Tuning a minibinder against NADH-quinone oxidoreductase subunit C

Our target was NADH-quinone oxidoreductase subunit C from Acidimicrobiia.

Target sequence: MRGQVVLHPDRDGYVAVVERLRSAGYWMCVDLCGVDYLGHPAGRWLPDGVTAERFEVVLNLLNHTEHTRIRVRLQVPADDPVVPTISHLHPGVSNHERETFDLFGIAFDGHPDPSRILMPPGWVGHPLRKDDAPARIPVQFKGAAS

Starting binder: GLNEMSIFFDKGDRILKITFYDEDYDAQYSFDFDLDKKEVYYSDNKDRKEISKEEALKQVKSLYEELIS

All the structures and binding effects here were computed, not measured.

We began with E4S, in the binder's first strand. The starting design had no reliable placement on the target, so the glutamate had no identifiable partner. Predicted affinity fell. The serine variant could not be placed either, leaving no contacts to explain the loss.

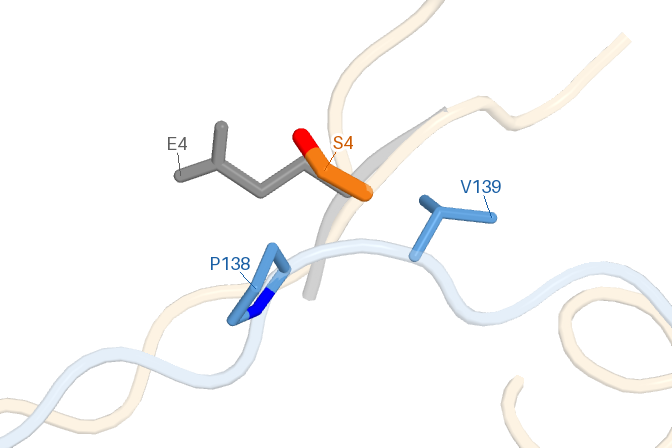
E4S near target P138 and V139, with the old binder overlaid on the new pose; the old side chain is gray, the new one orange and target residues blue. Only one of the repeated predictions is pictured each time, with dashes for its possible hydrogen bonds; the description keeps to bonds found in a majority of the models.

Back on the starting design, E4N exchanged the same unplaced glutamate for a shorter, neutral amide. Computed binding went down, and the pose stayed uncertain. Serine and asparagine both gave up length and negative charge, so either property may have mattered.

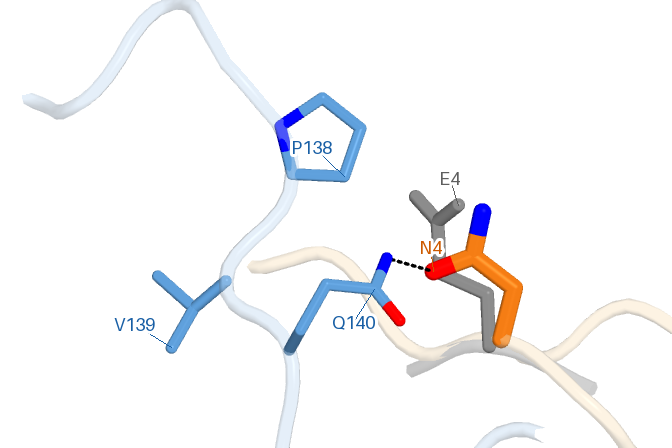
E4N near target P138, V139 and Q140, with the old binder overlaid on the new pose.

Next door, M5I replaced a flexible methionine, also without a known partner, with a branched isoleucine. This variant underperformed in silico. No convincing binding mode emerged, so the reason remained unclear.

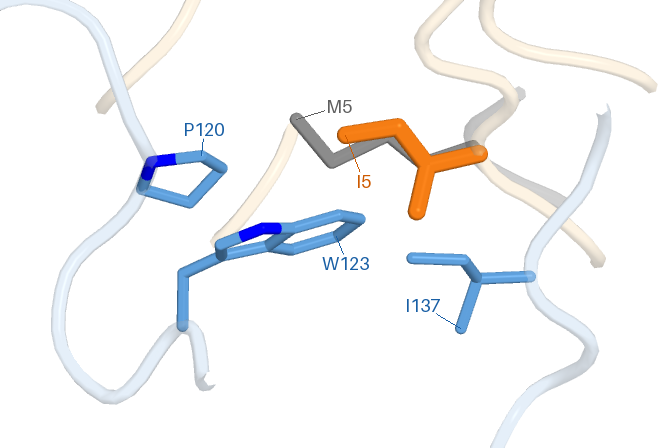
M5I near target P120, W123 and I137, with the old binder overlaid on the new pose.

Further along the strand, I7W put a large aromatic ring in place of an isoleucine whose contacts were likewise unknown. It was predicted to bind worse. The extra hydrophobic surface did not settle the binder anywhere, and the starting design remained the best design so far.

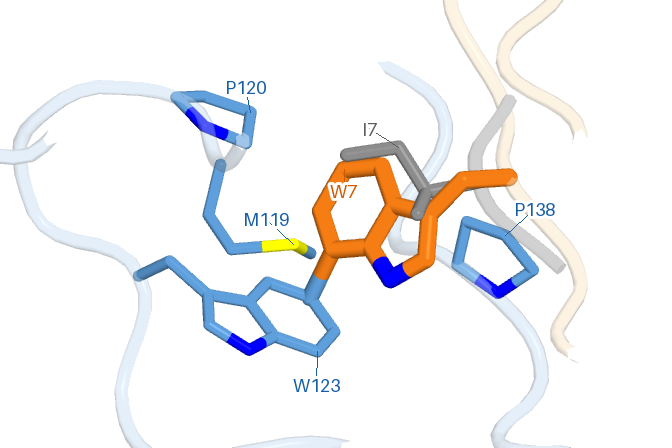
I7W near target M119, P120, W123 and P138, with the old binder overlaid on the new pose.

D13N neutralized a loop aspartate, again with no assignable partner, while keeping its shape. Predicted affinity rose, and the mutation was carried forward. The binder now had a credible pose, although N13 made no lasting contact with the target. Any benefit was presumably indirect, perhaps through the loop's conformation or the binder's reduced negative charge.

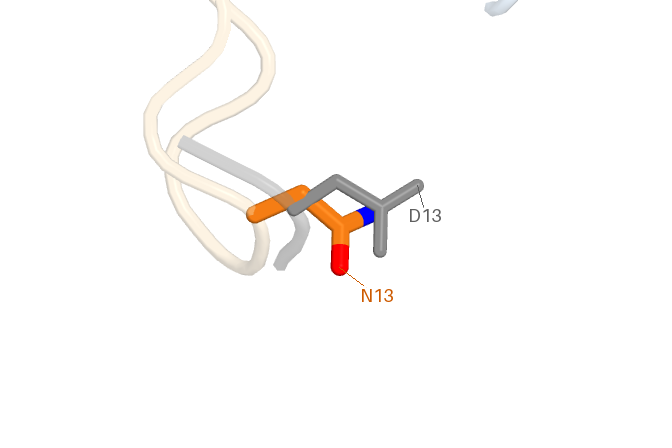
D13N, with no target residue near enough to draw.

On that background, L57K placed a charged lysine in the binder's helix, where the leucine had no regular contact with the target. The mutation was predicted to be advantageous and joined D13N in the best design so far. The lysine did not engage the target either, so contacts could not explain the gain. Like D13N, it made an acidic binder less negative, which may have helped.

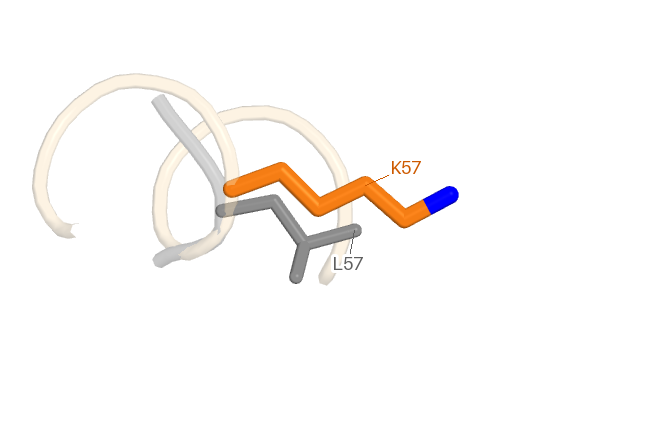
L57K, with no target residue in drawing range.

N3D introduced a negative charge early in the first strand, where the asparagine's backbone was hydrogen-bonded to the backbone of target Q4. Computed binding was essentially unchanged, and the mutation was not kept. Aspartate made the same bond, probably because an interaction between backbones asks little of the side chain.

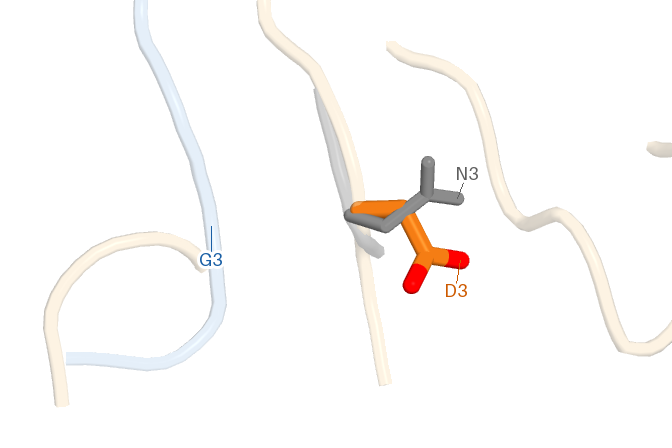
N3D beside target G3.

In the helix, V60I added one carbon to a valine that had no persistent target partner. It was predicted to be tolerated, with no real gain, so valine stayed. Isoleucine also remained out of steady contact, and the fold apparently accommodated the extra bulk.

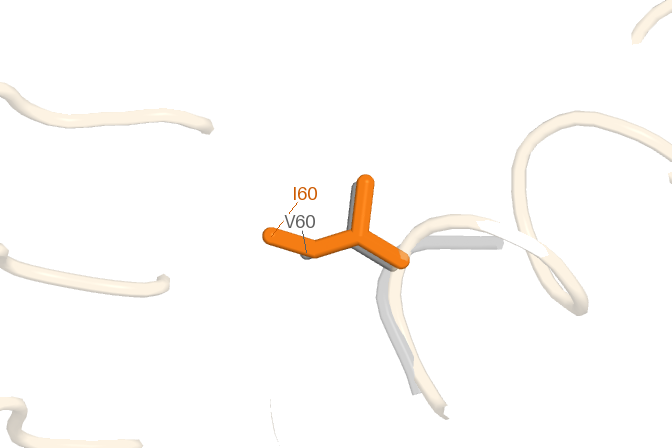
V60I, with no target residue close enough to show.

In the second strand, Y21L replaced a tyrosine resting against target W45 with a smaller, aliphatic leucine. Predicted affinity rose sharply, and this became the best design so far, carrying D13N and L57K as well. Leucine still lay against W45, but the surrounding contacts shifted. Binder F8 gained a contact with target P47, and binder K17 formed a hydrogen bond to the backbone of target D48. Meanwhile binder E4 left target W45, and binder S6 left target P47. A plausible reading is that leucine still covered the tryptophan while letting the target loop settle more favorably against the binder's sheet. Notice that the mutated position kept its partner, so looking there alone would have missed the rearrangement.

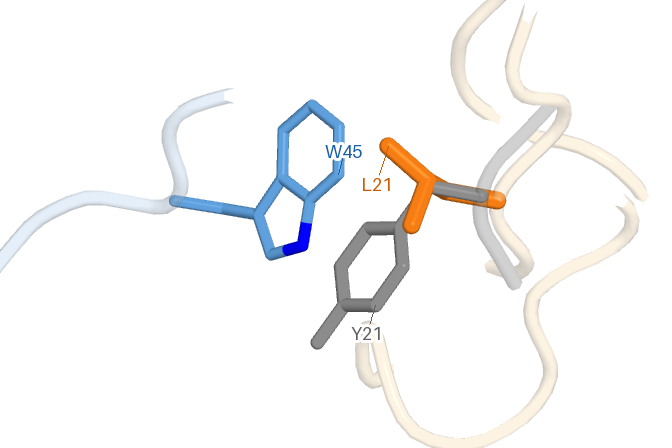
Y21L beside target W45.

F9T exchanged a first-strand phenylalanine, which had no sustained target contact, for a small, polar threonine. Computed binding went down steeply, and the variant could no longer be placed reliably. The phenylalanine may have supported the binder's own core, holding the binding strand in position without touching the target itself.

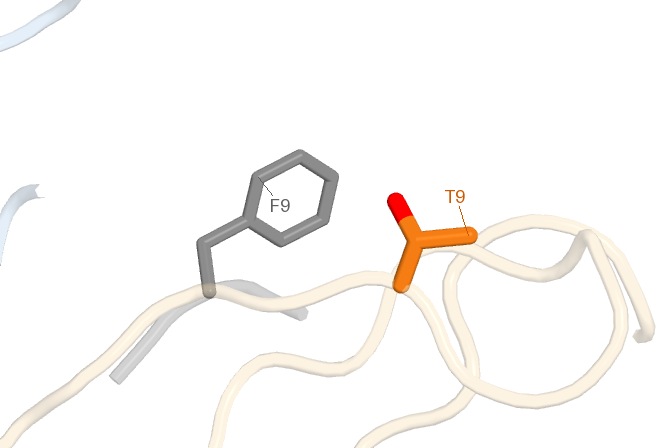
F9T overlaid on the earlier design's pose, with no target residue near enough to draw.

F8Y added a hydroxyl to a ring that nestled among target H8, P47, G49 and V50. Predicted affinity held about level, and phenylalanine was retained. Tyrosine preserved those contacts and added a hydrogen bond to the backbone of target G49. A polar group gives up interactions with water to make such a bond, which may be why it brought no net benefit.

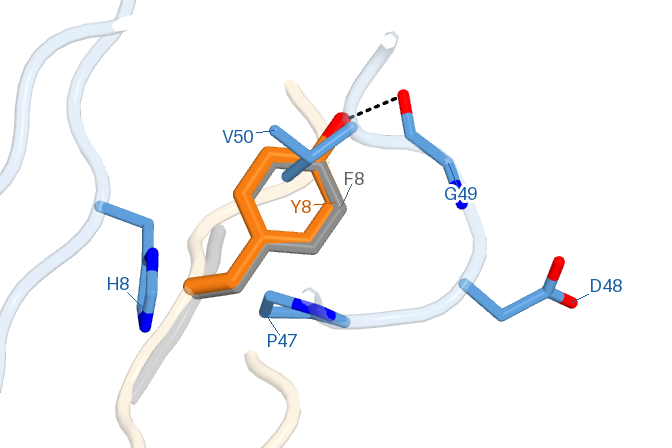
F8Y among target H8, P47, D48, G49 and V50.

K17E reversed the charge of the second-strand lysine that donated a hydrogen bond to the backbone of target D48. The variant was predicted to bind worse than the best design so far. The bond disappeared, and glutamate only grazed target P47. Its carboxylate could not replace lysine as a donor, and the acidic D48 nearby may also have repelled it.

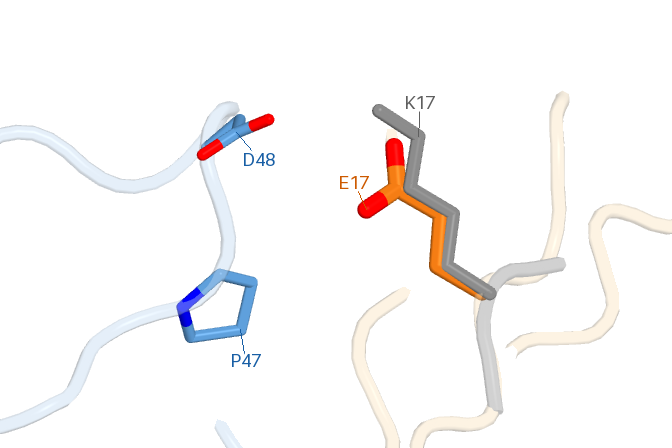
K17E beside target P47 and D48.

I7Y changed a residue with two roles: the isoleucine paired its backbone with those of target V6 and H8, and pressed its side chain against target L7. The mutation was predicted to be severely damaging. No dependable pose remained. The long, polar-tipped ring probably fitted poorly in a space that suited a compact aliphatic group, disturbing the pairing of the strands.

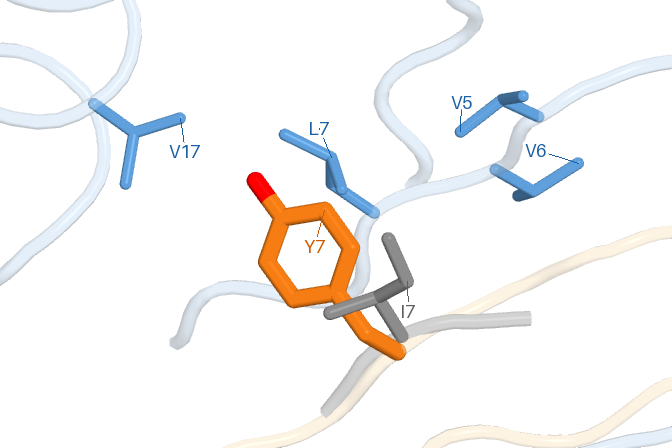
I7Y overlaid on the earlier design's pose, with target V5, V6, L7 and V17.

S6K put a long, positive side chain where serine had hydrogen-bonded to target H8 and touched target W45. Predicted affinity fell a long way, and the binder lost its well-defined placement. Lysine was likely too large for the space between those rings, and poorly suited to reproducing serine's short-reach hydrogen bond. Evidently, added positive charge was not helpful everywhere.

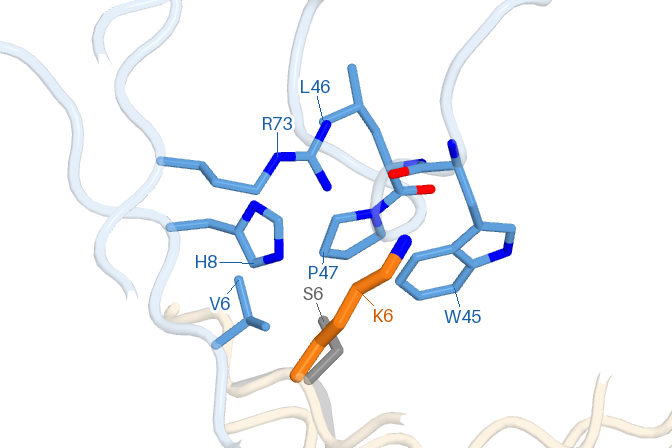
S6K overlaid on the earlier design's pose, with target V6, H8, W45, L46, P47 and R73.

I7F offered a purely hydrophobic ring in place of the isoleucine that leaned on target L7 and paired with target V6 and H8. It underperformed in silico. Phenylalanine kept the backbone bonds and the L7 contact, and also reached target V5, so touching more residues did not mean a better fit. Tryptophan, tyrosine and phenylalanine had all lost to isoleucine, albeit tryptophan on the starting background. That suggested a preference for a compact, beta-branched side chain, a shape well suited to strands.

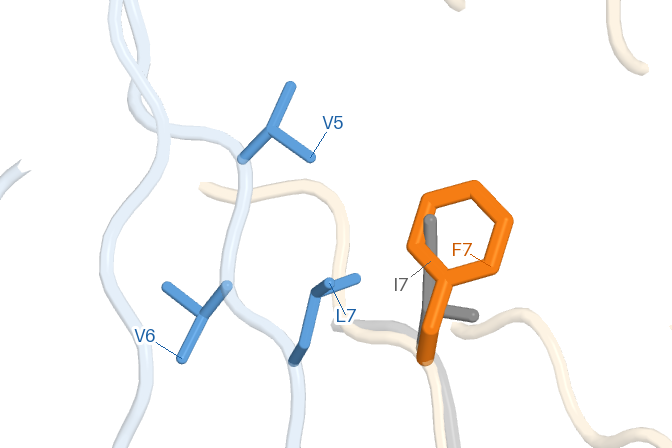
I7F beside target V5, V6 and L7.

L21V shortened the leucine that sat against target W45. Computed binding went down, so leucine stayed. Valine still touched W45, and binder E4 regained its contact there, but binder F8 lost target P47 and binder K17 lost its bond to target D48. This largely undid the rearrangement seen with Y21L. Since both the larger tyrosine and the smaller valine fared worse, leucine's particular reach and shape seemed to position the target loop best.

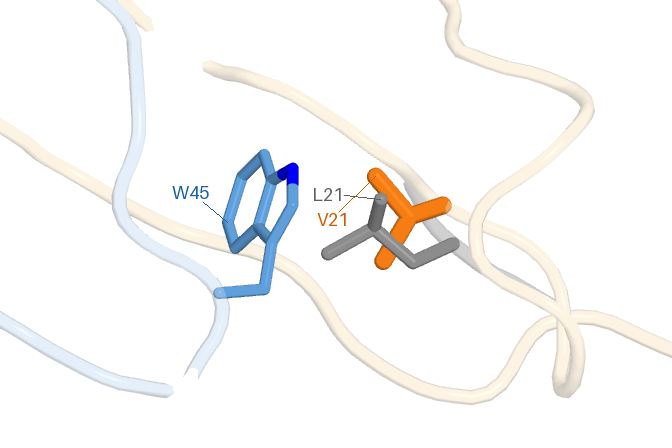
L21V beside target W45.

E4P placed proline in the first strand, where glutamate lay against target V6 in the best design so far. The variant was predicted to bind far worse and had no trustworthy pose. Beyond removing the glutamate side chain, proline restricts the backbone and lacks an amide hydrogen, so it may have distorted the stretch where binder N3 and M5 paired with the target.

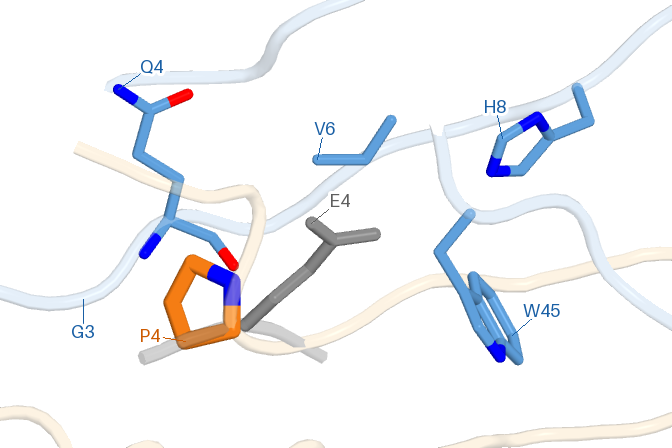
E4P overlaid on the earlier design's pose, with target G3, Q4, V6, H8 and W45.

E4L swapped that same glutamate, resting on target V6, for a hydrophobic leucine. Predicted affinity fell steeply, and the binding mode became uncertain. The contact alone did not explain this, since leucine would ordinarily suit a valine neighbor. Serine, asparagine, proline and leucine all removed the negative charge and all lost ground, suggesting that the carboxylate helped orient the strand or stabilize the binder.

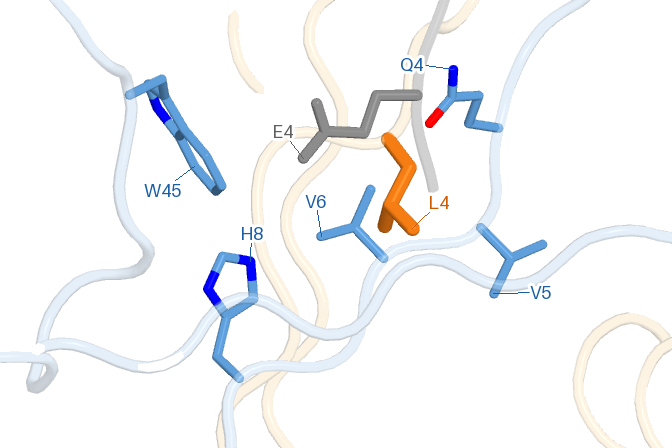
E4L overlaid on the earlier design's pose, with target Q4, V5, V6, H8 and W45.

Near the end of the helix, L67Y replaced a leucine that both sat against target G3 and shared a backbone hydrogen bond with it. The variant underperformed in silico by a wide margin. Tyrosine merely brushed target M1, R2 and G3, and the hydrogen bond was gone. The bulkier ring probably kept the target's N-terminal segment from approaching the helix closely.

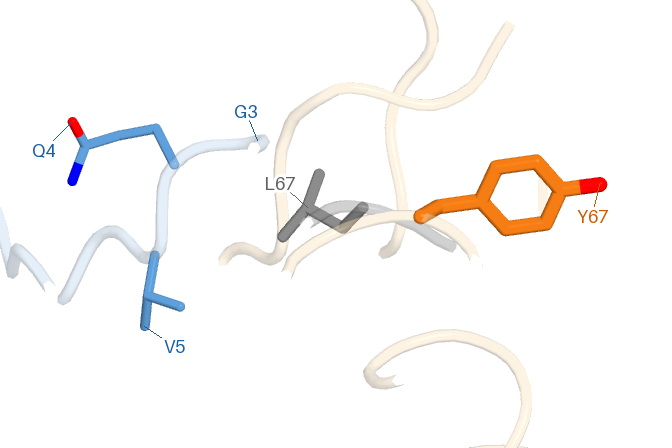
L67Y beside target G3, Q4 and V5.

The best design overall therefore combined D13N, L57K and Y21L. It was predicted to bind far better than the starting design, with a confidently modelled interface.

Final binder: GLNEMSIFFDKGNRILKITFLDEDYDAQYSFDFDLDKKEVYYSDNKDRKEISKEEAKKQVKSLYEELIS

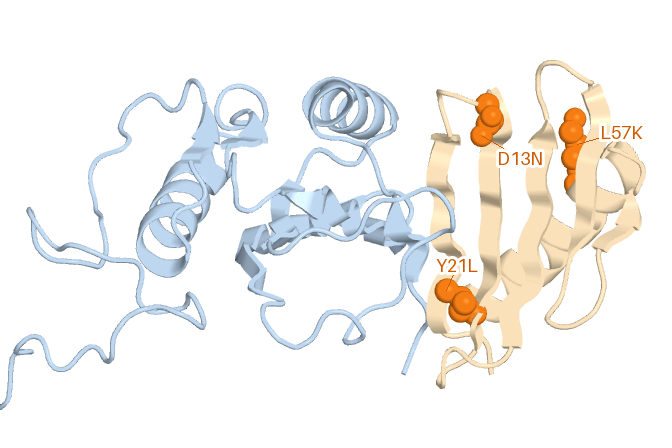
The whole final complex, with the target pale blue, the binder pale orange and the side chains that differ from the start shown as orange spheres.

So what did this target want from a binder? The predictions favored a strand laid alongside its own, with binder N3, M5 and I7 making backbone hydrogen bonds to target Q4, V6 and H8. Position 3 accepted asparagine or aspartate. Its neighbors were choosier: glutamate at 4 against target V6, a small, polar serine at 6 by target H8 and W45, and a compact isoleucine at 7 against target L7. Binder M5 and Y64 supplied hydrophobic surface for target V5. At one end, binder K11 formed a salt bridge with target D10, and at the other, binder L67 and I68 held target G3 and R2, although positions 11, 64 and 68 were never varied.

For the target loop from W45 to V50, the predictions favored a medium-sized leucine at binder position 21, joining binder T19 against the tryptophan, along with an aromatic ring at 8 and a hydrogen-bond-donating lysine at 17. Away from the interface, they preferred asparagine at 13, lysine at 57 and the original phenylalanine at 9. They argued against replacing the binder's glutamate at 4, putting a long, charged residue at 6, making 17 acidic, trading leucine at 21 for tyrosine or valine, and placing aromatic rings at 7 or tyrosine at 67.